# Recognition of a histidine phosphatase family protein by a minibinder

The target was a bacterial histidine phosphatase family protein.

Target sequence: MKLYLVRHAQSANNLIWDGSDRADGRNPDPEITDTGHRQAELLAEHLAHPEGEPRQHPFSPGRETSYGLTHVYCSLMTRSVLTAEYIARACDLDLHALADIFEKNGVYEYDGNGVMRGLPGSDRRYFEQRFPGLKLPDGLDSEGWWNRPAESHEEFLDRMQAVVAGIKQRHGDSDDCIAMVAHGDFIDQFINELMSVPRHENNYDSDWVANWTFHNTSISRIDFTRGSHTAVYLNRIEHLPIELITW

Starting binder sequence: GLESVEDVLKALSKEKDAEVTVEESTVEEDGEEYAAITLTVSKKRKDGRIAIQSIRFSWKADYPKAGKLKKEHLEAALPAGEMILNQLAYF

In silico complex, binder last:
């Protein structure tokens, strides 16, 4: 399979950094901005109808000439669904929400002492009313899709392993081409788990860590074959004009 | 030998169509301060499209005072930069 990891379009929380204190105005489940809608539209047009030359080197691809998407996945976070709907419409594909590709920590707010407190997240009724075409996962809790404490780091790492196992089980060595709309910290850790980023030993127990950055609507391609995987490229944003490049 | 940020930049700056920067910074997370270096590699095509990738290395222990980097951080930054440059070679 070919996996295209896509970071959601600019959300209200991404924008708040420019003009306010981080503690004030944070939304646990933000919408995408007007800029985000434009980014998602350009992303979807690019994924459906890329303008580029044929691949000239099988080991280092040039511009994509066809993504050939067969599946579109999103998380249960509103910004991911909103971004992914543009892709699903442009490619004439169903959109499936996956329960396990949400951003690090889950749905939460800070309490009066600066401690993260988990929130329920949206329930099945919210998704059915707002996103009537969205294919929801089985067993979505009537009290919300999160409804637990904030995710710990160890839980996050365990989840990354489960996500990889799940996508390999569903798609394996198939010819499927998958767009997975996810989140900055999710994609960063997913890449670190798969690609043995510099100092891939247990250096997370040491005095340093490594983090990759991804722009809003960036595309990262990983190919999976027979129990192996290759990062073909990270953080491509060629569909965006300079004025629409955001973090 | 890698003894400074400039040695990393010099080793990576052989790619004519790419720009490489390395910046030292302080990052605050959960009420604690971290020292960090951020490597950014970018490439702009004649049609105006841009490829850009950053990786940040951060550490919690003794903050390096200005100009003090651990050799290990420089040794991690160089191969990460080379990997990004290889991915951008045909952009």
């Amino acid at each position: 399979m070919k996996l295209y990891l896509v970071r959601h379009a600019q959300s209200a929380n991404n924008l708040i950094w420019d003009g306010s204190d981080r503690a004030d105005g944070r939304n646990p489940d933000p919408e995408i901005t007007d800029t985000g809608h434009r980014q998602a539209e350009l992303l979807a047009e690019h994924l459906a109808h890329p303008e580029g030359e044929p691949r000239q080197h099988p080991f280092s691809p040039g511009r994509e000439t066809s993504y050939g998407l067969t599946h579109v996945y999103c998380s249960l976070m509103t910004r991911s669904v909103l971004t992914a709907e543009y892709i699903a419409r442009a490619c004439d594909l169903d959109l499936h929400a996956l329960a396990d590709i949400f951003e690090k920590n889950g749905v939460y707010e800070y309490d009066g002492n600066g401690v993260m407190r988990g929130l329920p997240g949206s329930d099945r009724r919210y998704f059915e009313q707002r996103f009537p075409g969205l294919k929801l996962p089985d067993g979505l809790d009537s009290e919300g899709w999160w409804n637990r404490p904030a995710e710990s780091h160890e839980e996050f790492l365990d989840r990354m392993q489960a996500v990889v196992a799940g996508i390999k089980q569903r798609h394996g060595d198939s010819d499927d081409c998958i767009a997975m709309v996810a989140h900055g910290d999710f994609i960063d850790q997913f890449i670190n788990e798969l690609m043995s980023v510099p100092r891939h030993e247990n250096n997370y127990d040491s005095d340093w860590v490594a983090n990759w950055t991804f722009h809003n609507t960036s595309i990262s391609r990983i190919d999976f074959t027979r129990g192996s995987h290759t990062a073909v490229y990270l953080n491509r944003i060629e569909h965006l004009p300079i004025e629409l490049i955001t973090w | 030998g890698l003894e400074s940020v400039e040695d990393v930049l010099k080793a990576l700056s052989k790619e004519k169509d790419a720009e490489v920067t390395v910046e030292e910074s302080t990052v605050e997370e959960d009420g604690e301060e971290y020292a960090a270096i951020t490597l950014t590699v970018s490439k702009k095509r004649k049609d105006g499209r841009i490829a850009i990738q950053s990786i940040r290395f951060s550490w919690k222990a003794d903050y390096p005072k200005a100009g003090k980097l651990k050799k290990e951080h420089l040794e991690a930054a160089l191969p990460a930069g080379e990997m990004i440059l290889n991915q951008l070679a045909y952009f």

None of these binders was made or assayed; all structures and effects on binding are predictions.

## The third strand and second helix

The first step was R56Y+H73D. Arg56, in the binder's third strand, made a backbone-to-backbone hydrogen bond with target Asn211, while His73, in its second helix, lay against target Trp208. The pair was computed to be strongly unfavorable, and the starting design remained the incumbent. The variant could not be placed reliably on the target. Aspartate may be a poor neighbor for an indole ring, but either edit could have been responsible.

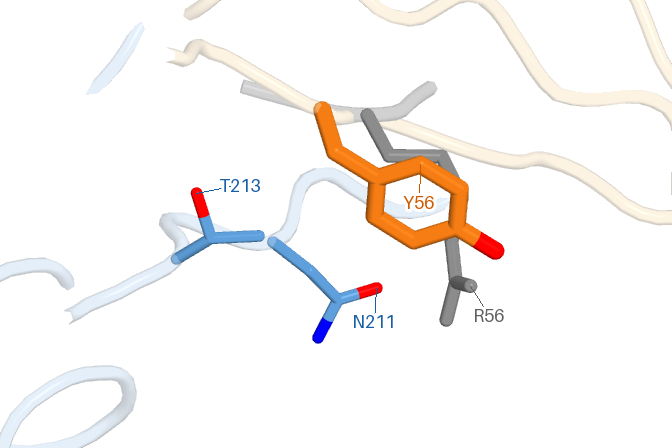
R56Y, laid onto the incumbent's pose near target Asn211 and Thr213, with the old side chain gray, the new one orange and target residues blue. Dashes in these pictures mark polar contacts in a single prediction; a bond that most other predictions lack is treated as absent in the text.

Step 2, S58I, changed a serine farther along the strand that only grazed target Val209 and Asn211. It was computed to be unfavorable, and no dependable binding mode emerged. Isoleucine generally suits strands, so its bulk or the loss of the hydroxyl seemed likelier causes than backbone preference.

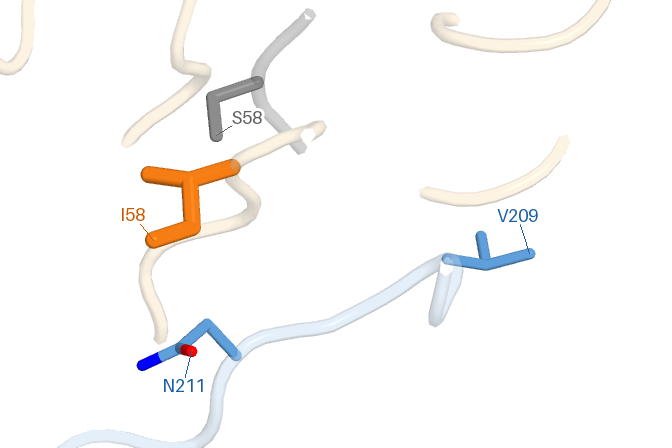
S58I beside target Val209 and Asn211.

In step 3, I55V+Y90S shortened two binder side chains: Ile55, which rested on target Ala210 and Trp212, and Tyr90, which met target His57 and Ser60 from the end of the second helix. The result was computed to be highly unfavorable. The binder's position became uncertain, perhaps because the smaller residues covered less of the target at two separate sites.

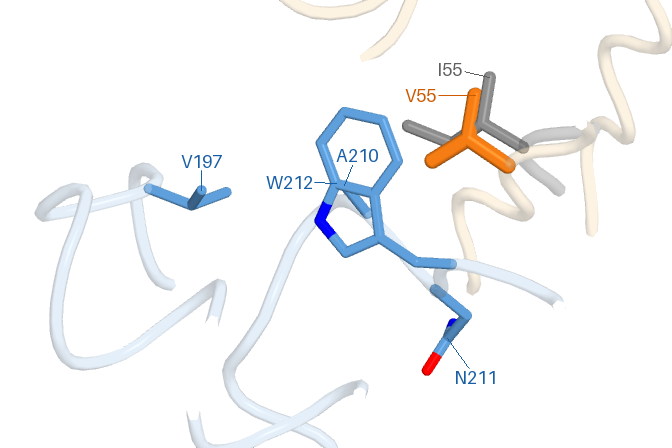
I55V with target Val197, Ala210, Asn211 and Trp212.

Step 4 combined I52M+R56N. The binder's Ile52 lay against target His215 and Ile237 and hydrogen-bonded to Asn235 through its backbone; Arg56 paired with target Asn211. This too was computed to be strongly unfavorable, with no convincing complex. Both replacements retain the backbone groups needed for those bonds, but they favor an extended strand less, which may have mattered.

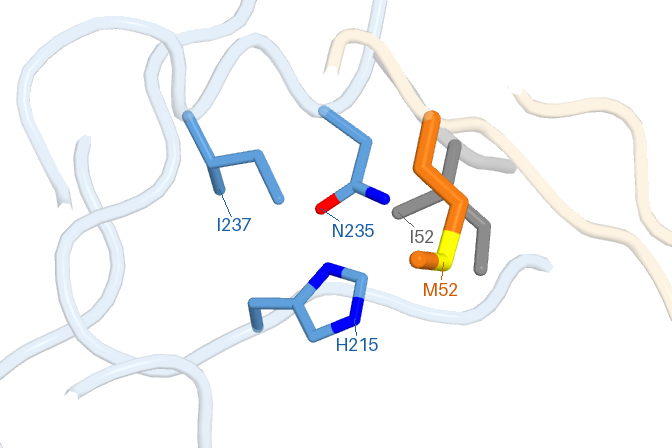
I52M among target His215, Asn235 and Ile237.

Q87N+Y90H followed in step 5. The binder's Gln87 brushed target Ala231 through Leu234 and Arg236, and Tyr90 leaned on target His57 and Ser60. Together the edits were computed to be very unfavorable. The arrangement of the two chains was left in doubt. Both new side chains are shorter and may have failed to reach the target.

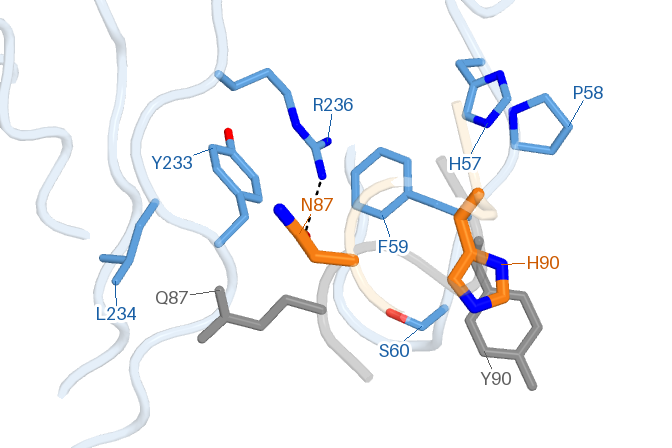
Q87N and Y90H near target His57, Ser60, Tyr233, Leu234 and Arg236.

Step 6, I55A+Y90P, returned to the binder isoleucine on target Ala210 and Trp212 and the tyrosine on target His57 and Ser60. It was computed to be unfavorable by a wide margin and yielded no trustworthy pose. Alanine offers little surface to a tryptophan, and proline lacks both the aromatic ring and the amide hydrogen used in a helix. As in step 3, the two effects could not be separated.

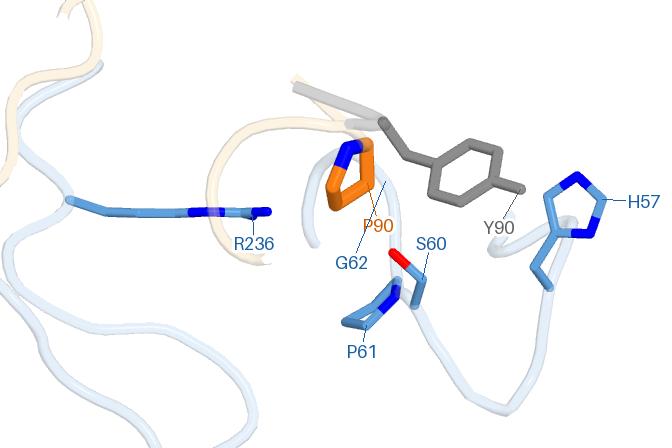
Y90P, overlaid on the incumbent's pose, near target His57, Ser60, Pro61 and Arg236.

Step 7 made the single edit F57Y, at a binder ring in contact with target Trp208 and Ala210. The added hydroxyl was computed to be strongly unfavorable. No well-defined complex remained, suggesting that this nonpolar site lacked either room or a hydrogen-bonding partner for the oxygen.

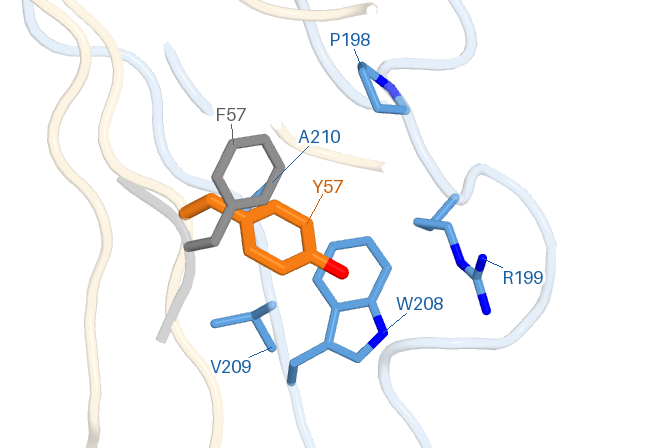
F57Y, overlaid on the incumbent's pose, beside target Trp208, Val209 and Ala210.

In step 8, R56K+E72D preserved the charge at both positions. The binder's Arg56 was backbone-bonded to target Asn211, whereas Glu72 had no persistent partner on the target. The combination was computed to be unfavorable, again without a reliable placement. The contacts did not explain this, since lysine can make the same backbone bond.

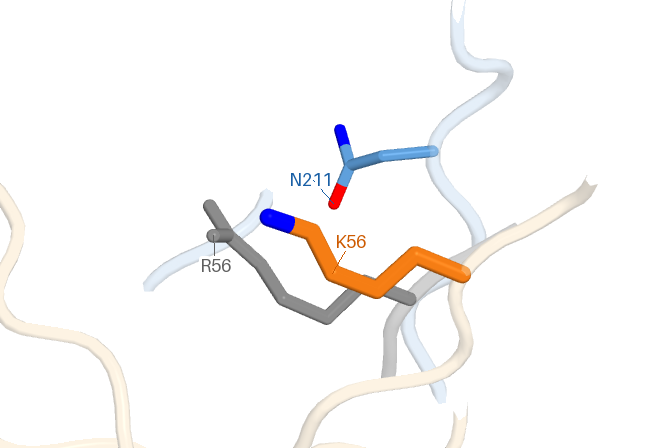
R56K next to target Asn211.

Step 9, E72P+Y90R, replaced the same glutamate and the binder tyrosine that touched target His57 and Ser60. The outcome was computed to be highly unfavorable, and the binding mode was unresolved. Proline could have disturbed the second helix, and a flexible, charged arginine may have substituted poorly for a flat ring.

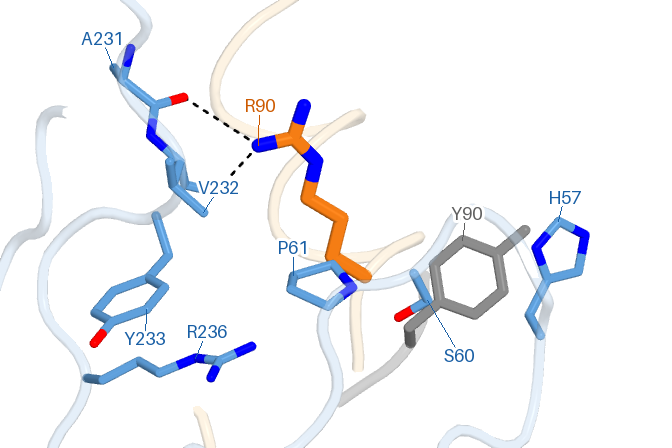
Y90R near target His57, Ser60, Tyr233 and Arg236.

## The binder's framework and the adjoining contacts

Step 10 introduced A35L+P79Q, in the binder's second strand and second helix. Neither Ala35 nor Pro79 touched the target consistently. The pair was computed to be strongly favorable and became the incumbent.

The new residues also made no lasting target contact, but the interface changed elsewhere. The binder's Gln53 settled against target Leu234, and Gln87 gained a hydrogen bond to the backbone of target Ala231 as well as packing on Val232. Binder Ser54 stopped packing against target Thr213. Leucine may have filled out the fold, and removing proline may have regularized the helix that carries Gln87, although neither edit was tried alone.

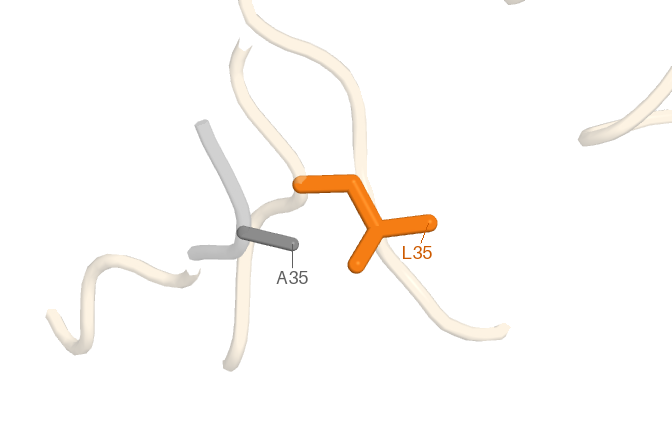
A35L, with no target residue close enough to be drawn.

Step 11 repeated S58I on the new incumbent, in which the binder's Ser58 made a backbone-to-backbone hydrogen bond with target Val209. This time it was computed to be strongly unfavorable. As in step 2, the complex was poorly determined. A branched side chain may have hindered the close approach of the two strands.

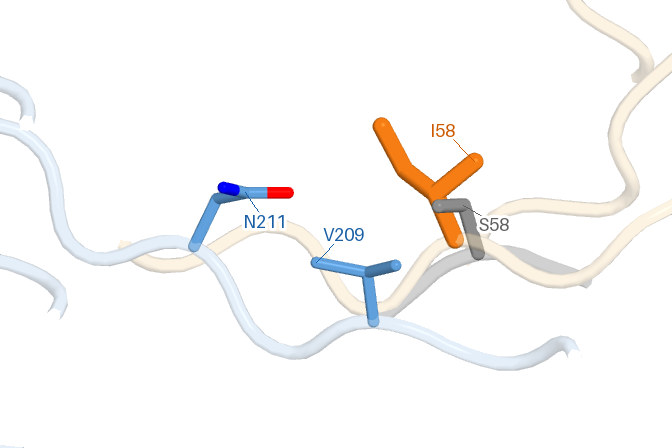
S58I, overlaid on the incumbent's pose, beside target Val209 and Asn211.

Step 12, I52E+Y90R, put charges at two binder positions. Ile52 touched target His215 and kept its backbone bond to Asn235, and Tyr90 rested on target Ser60. These edits were computed to be very unfavorable, leaving no credible pose. Covering a carboxylate at position 52 would probably carry a desolvation cost, but Y90R had also been part of the unfavorable step 9.

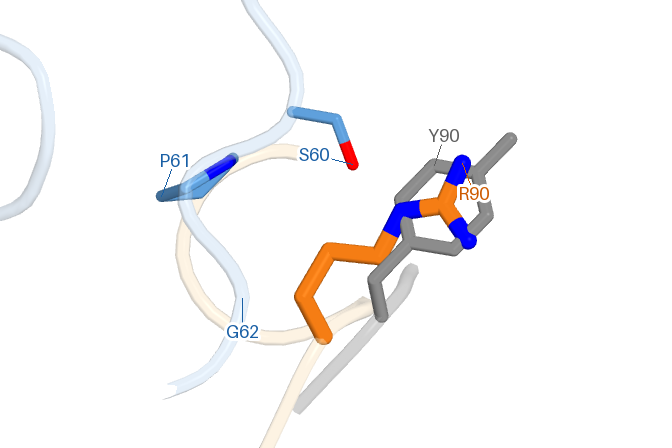
Y90R, overlaid on the incumbent's pose, near target Ser60, Pro61 and Gly62.

Step 13 was I50H+Q87F. The binder's Ile50 nestled against target Ile242 and Ile245. Gln87 hydrogen-bonded to the backbone of target Ala231, lay on Val232 and Tyr233, and bonded to Arg236 through its own backbone. The change was computed to be unfavorable to a large degree, and the binder had no settled position. Histidine brought polarity to an aliphatic patch, while phenylalanine could not supply glutamine's side-chain hydrogen bond; either might account for the loss.

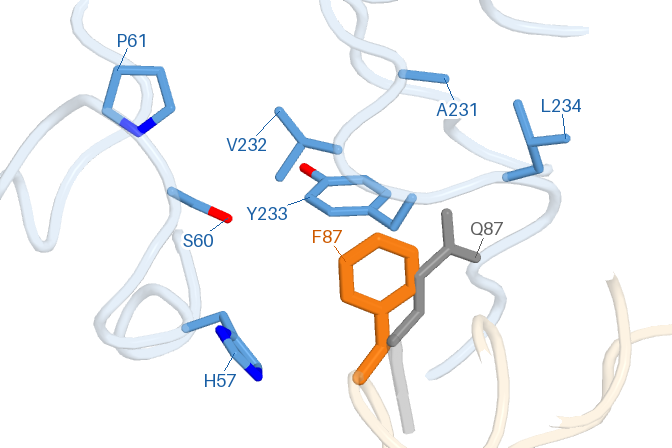
Q87F near target His57, Ser60, Ala231, Val232 and Tyr233.

## The helix terminus

In step 14, A89S altered a binder alanine near the end of the second helix that had no regular contact with the target. It was computed to be favorable and was carried into the incumbent.

Ser89 likewise found no stable target partner. Neighboring Tyr90 gained contact with target Pro58, and binder Gln53 exchanged its packing on target Leu234 for a hydrogen bond to the backbone of Thr213. The binder's Arg45 also left target Arg63, ending a close approach of positive charges. These shifts may have helped, though the contacts did not reveal how serine caused them.

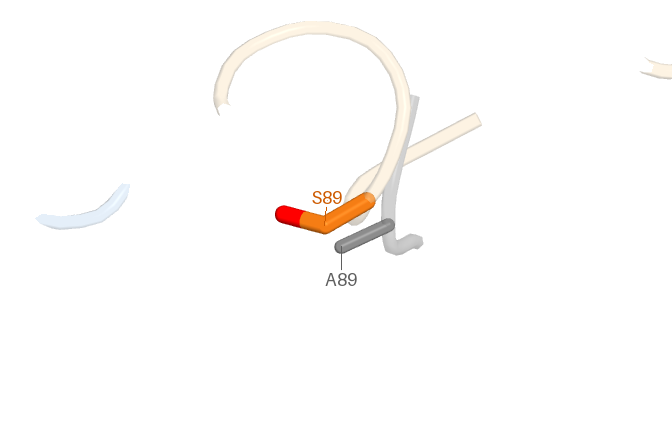
A89S, with no target residue near enough to be shown.

Step 15, F91Y, added a hydroxyl to the binder's terminal phenylalanine, which lay against target Arg236 and Glu238. The edit was computed to be strongly unfavorable. Tyr91 packed against Arg236 and hydrogen-bonded to it, but lost contact with Glu238. The pose shifted, and binder Arg49 lost a hydrogen bond to the backbone of target Leu240. The new bond apparently came at the expense of the wider fit.

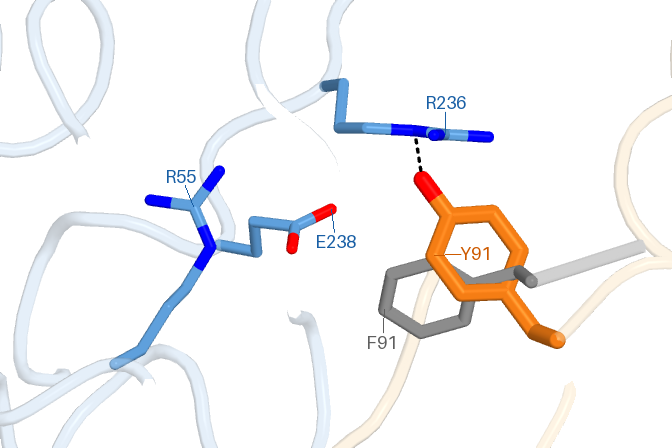
F91Y with target Arg55, Arg236 and Glu238.

Y90V+F91L, in step 16, removed both of the binder's terminal rings: Tyr90 from target His57 and Pro58, and Phe91 from target Arg236 and Glu238. This was computed to be highly unfavorable, and no pose could be assigned with assurance. Hydrophobicity alone seemed insufficient, perhaps because aromatic faces lie better against histidine, proline and arginine.

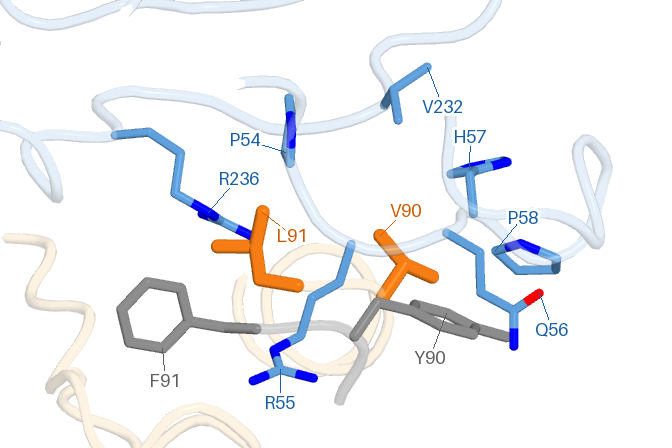
Y90V and F91L, overlaid on the incumbent's pose, near target His57, Pro58 and Arg236.

## The surface around target Trp208

Step 17 paired Y63S+H73M. Tyr63, in a binder loop, skimmed target Asp205, and His73 by then made only glancing contact with target His200 and Val209. The pair was computed to be favorable and replaced the incumbent.

Ser63 had no enduring target contact, while Met73 and the binder's Trp59 both came to rest on target Trp208. Binder Gln53 returned to target Leu234 and gave up its bond to Thr213. A flexible, nonpolar methionine plausibly suited the indole better than histidine or the aspartate of step 1, but Y63S may have contributed as well.

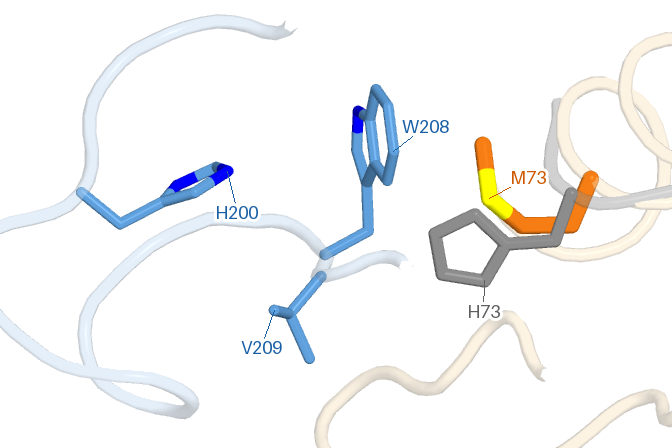
H73M with target His200, Trp208 and Val209.

## What the target asks of a binder

The best design carried A35L+Y63S+H73M+P79Q+A89S. It was computed to be far more favorable than the start, and its interface was predicted with confidence.

Its sequence: GLESVEDVLKALSKEKDAEVTVEESTVEEDGEEYLAITLTVSKKRKDGRIAIQSIRFSWKADSPKAGKLKKEMLEAALQAGEMILNQLSYF

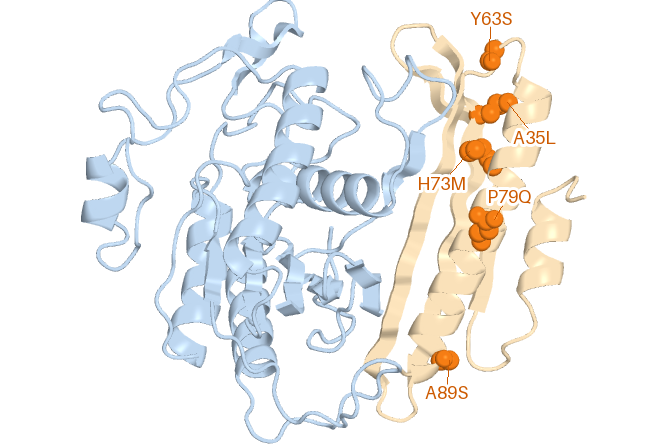
The whole final complex, with the target pale blue, the binder pale orange and side chains that differ from the start as orange spheres.

The predictions favored a binder strand paired along the target's backbone, with Ser54, Arg56 and Ser58 bonded to target Thr213, Asn211 and Val209, respectively. Binder position 58 preferred small, polar serine to isoleucine. Arg56 is best retained, although it was only ever changed alongside another residue.

Two target tryptophans gathered much of the modelled packing. Trp208 was covered by the binder's Phe57, Trp59 and Met73, and Trp212 by Gln53, Ile55 and Met83. The predictions favored ample, mostly nonpolar side chains here, and specifically phenylalanine over tyrosine at position 57.

Further along, binder Ile50 met target Ile237 and Ile245, Ile52 held its backbone bond to target Asn235, and Gln87 bonded to the backbone of target Ala231. Binder Tyr90 lay on target Gln56, His57 and Pro58, and Phe91 on target Arg236 and Glu238. Every variant replacing one of these five residues was computed to be unfavorable, though only F91Y was examined alone. Salt bridges joined binder Arg45 to target Glu53 and Glu238, and binder Lys65 to target Asp207; their value was not probed.

Overall, the predictions favored keeping these contacts while adjusting their support: Leu35 with Gln79, Ser89, and Ser63 with Met73. Of these, only Met73 packed directly against the target. They argued against an extra hydroxyl at binder position 57 or 91 and isoleucine at 58, and, less directly, against shrinking Ile55, making Ile50 or Ile52 polar, or giving up Gln87 or the terminal aromatic rings.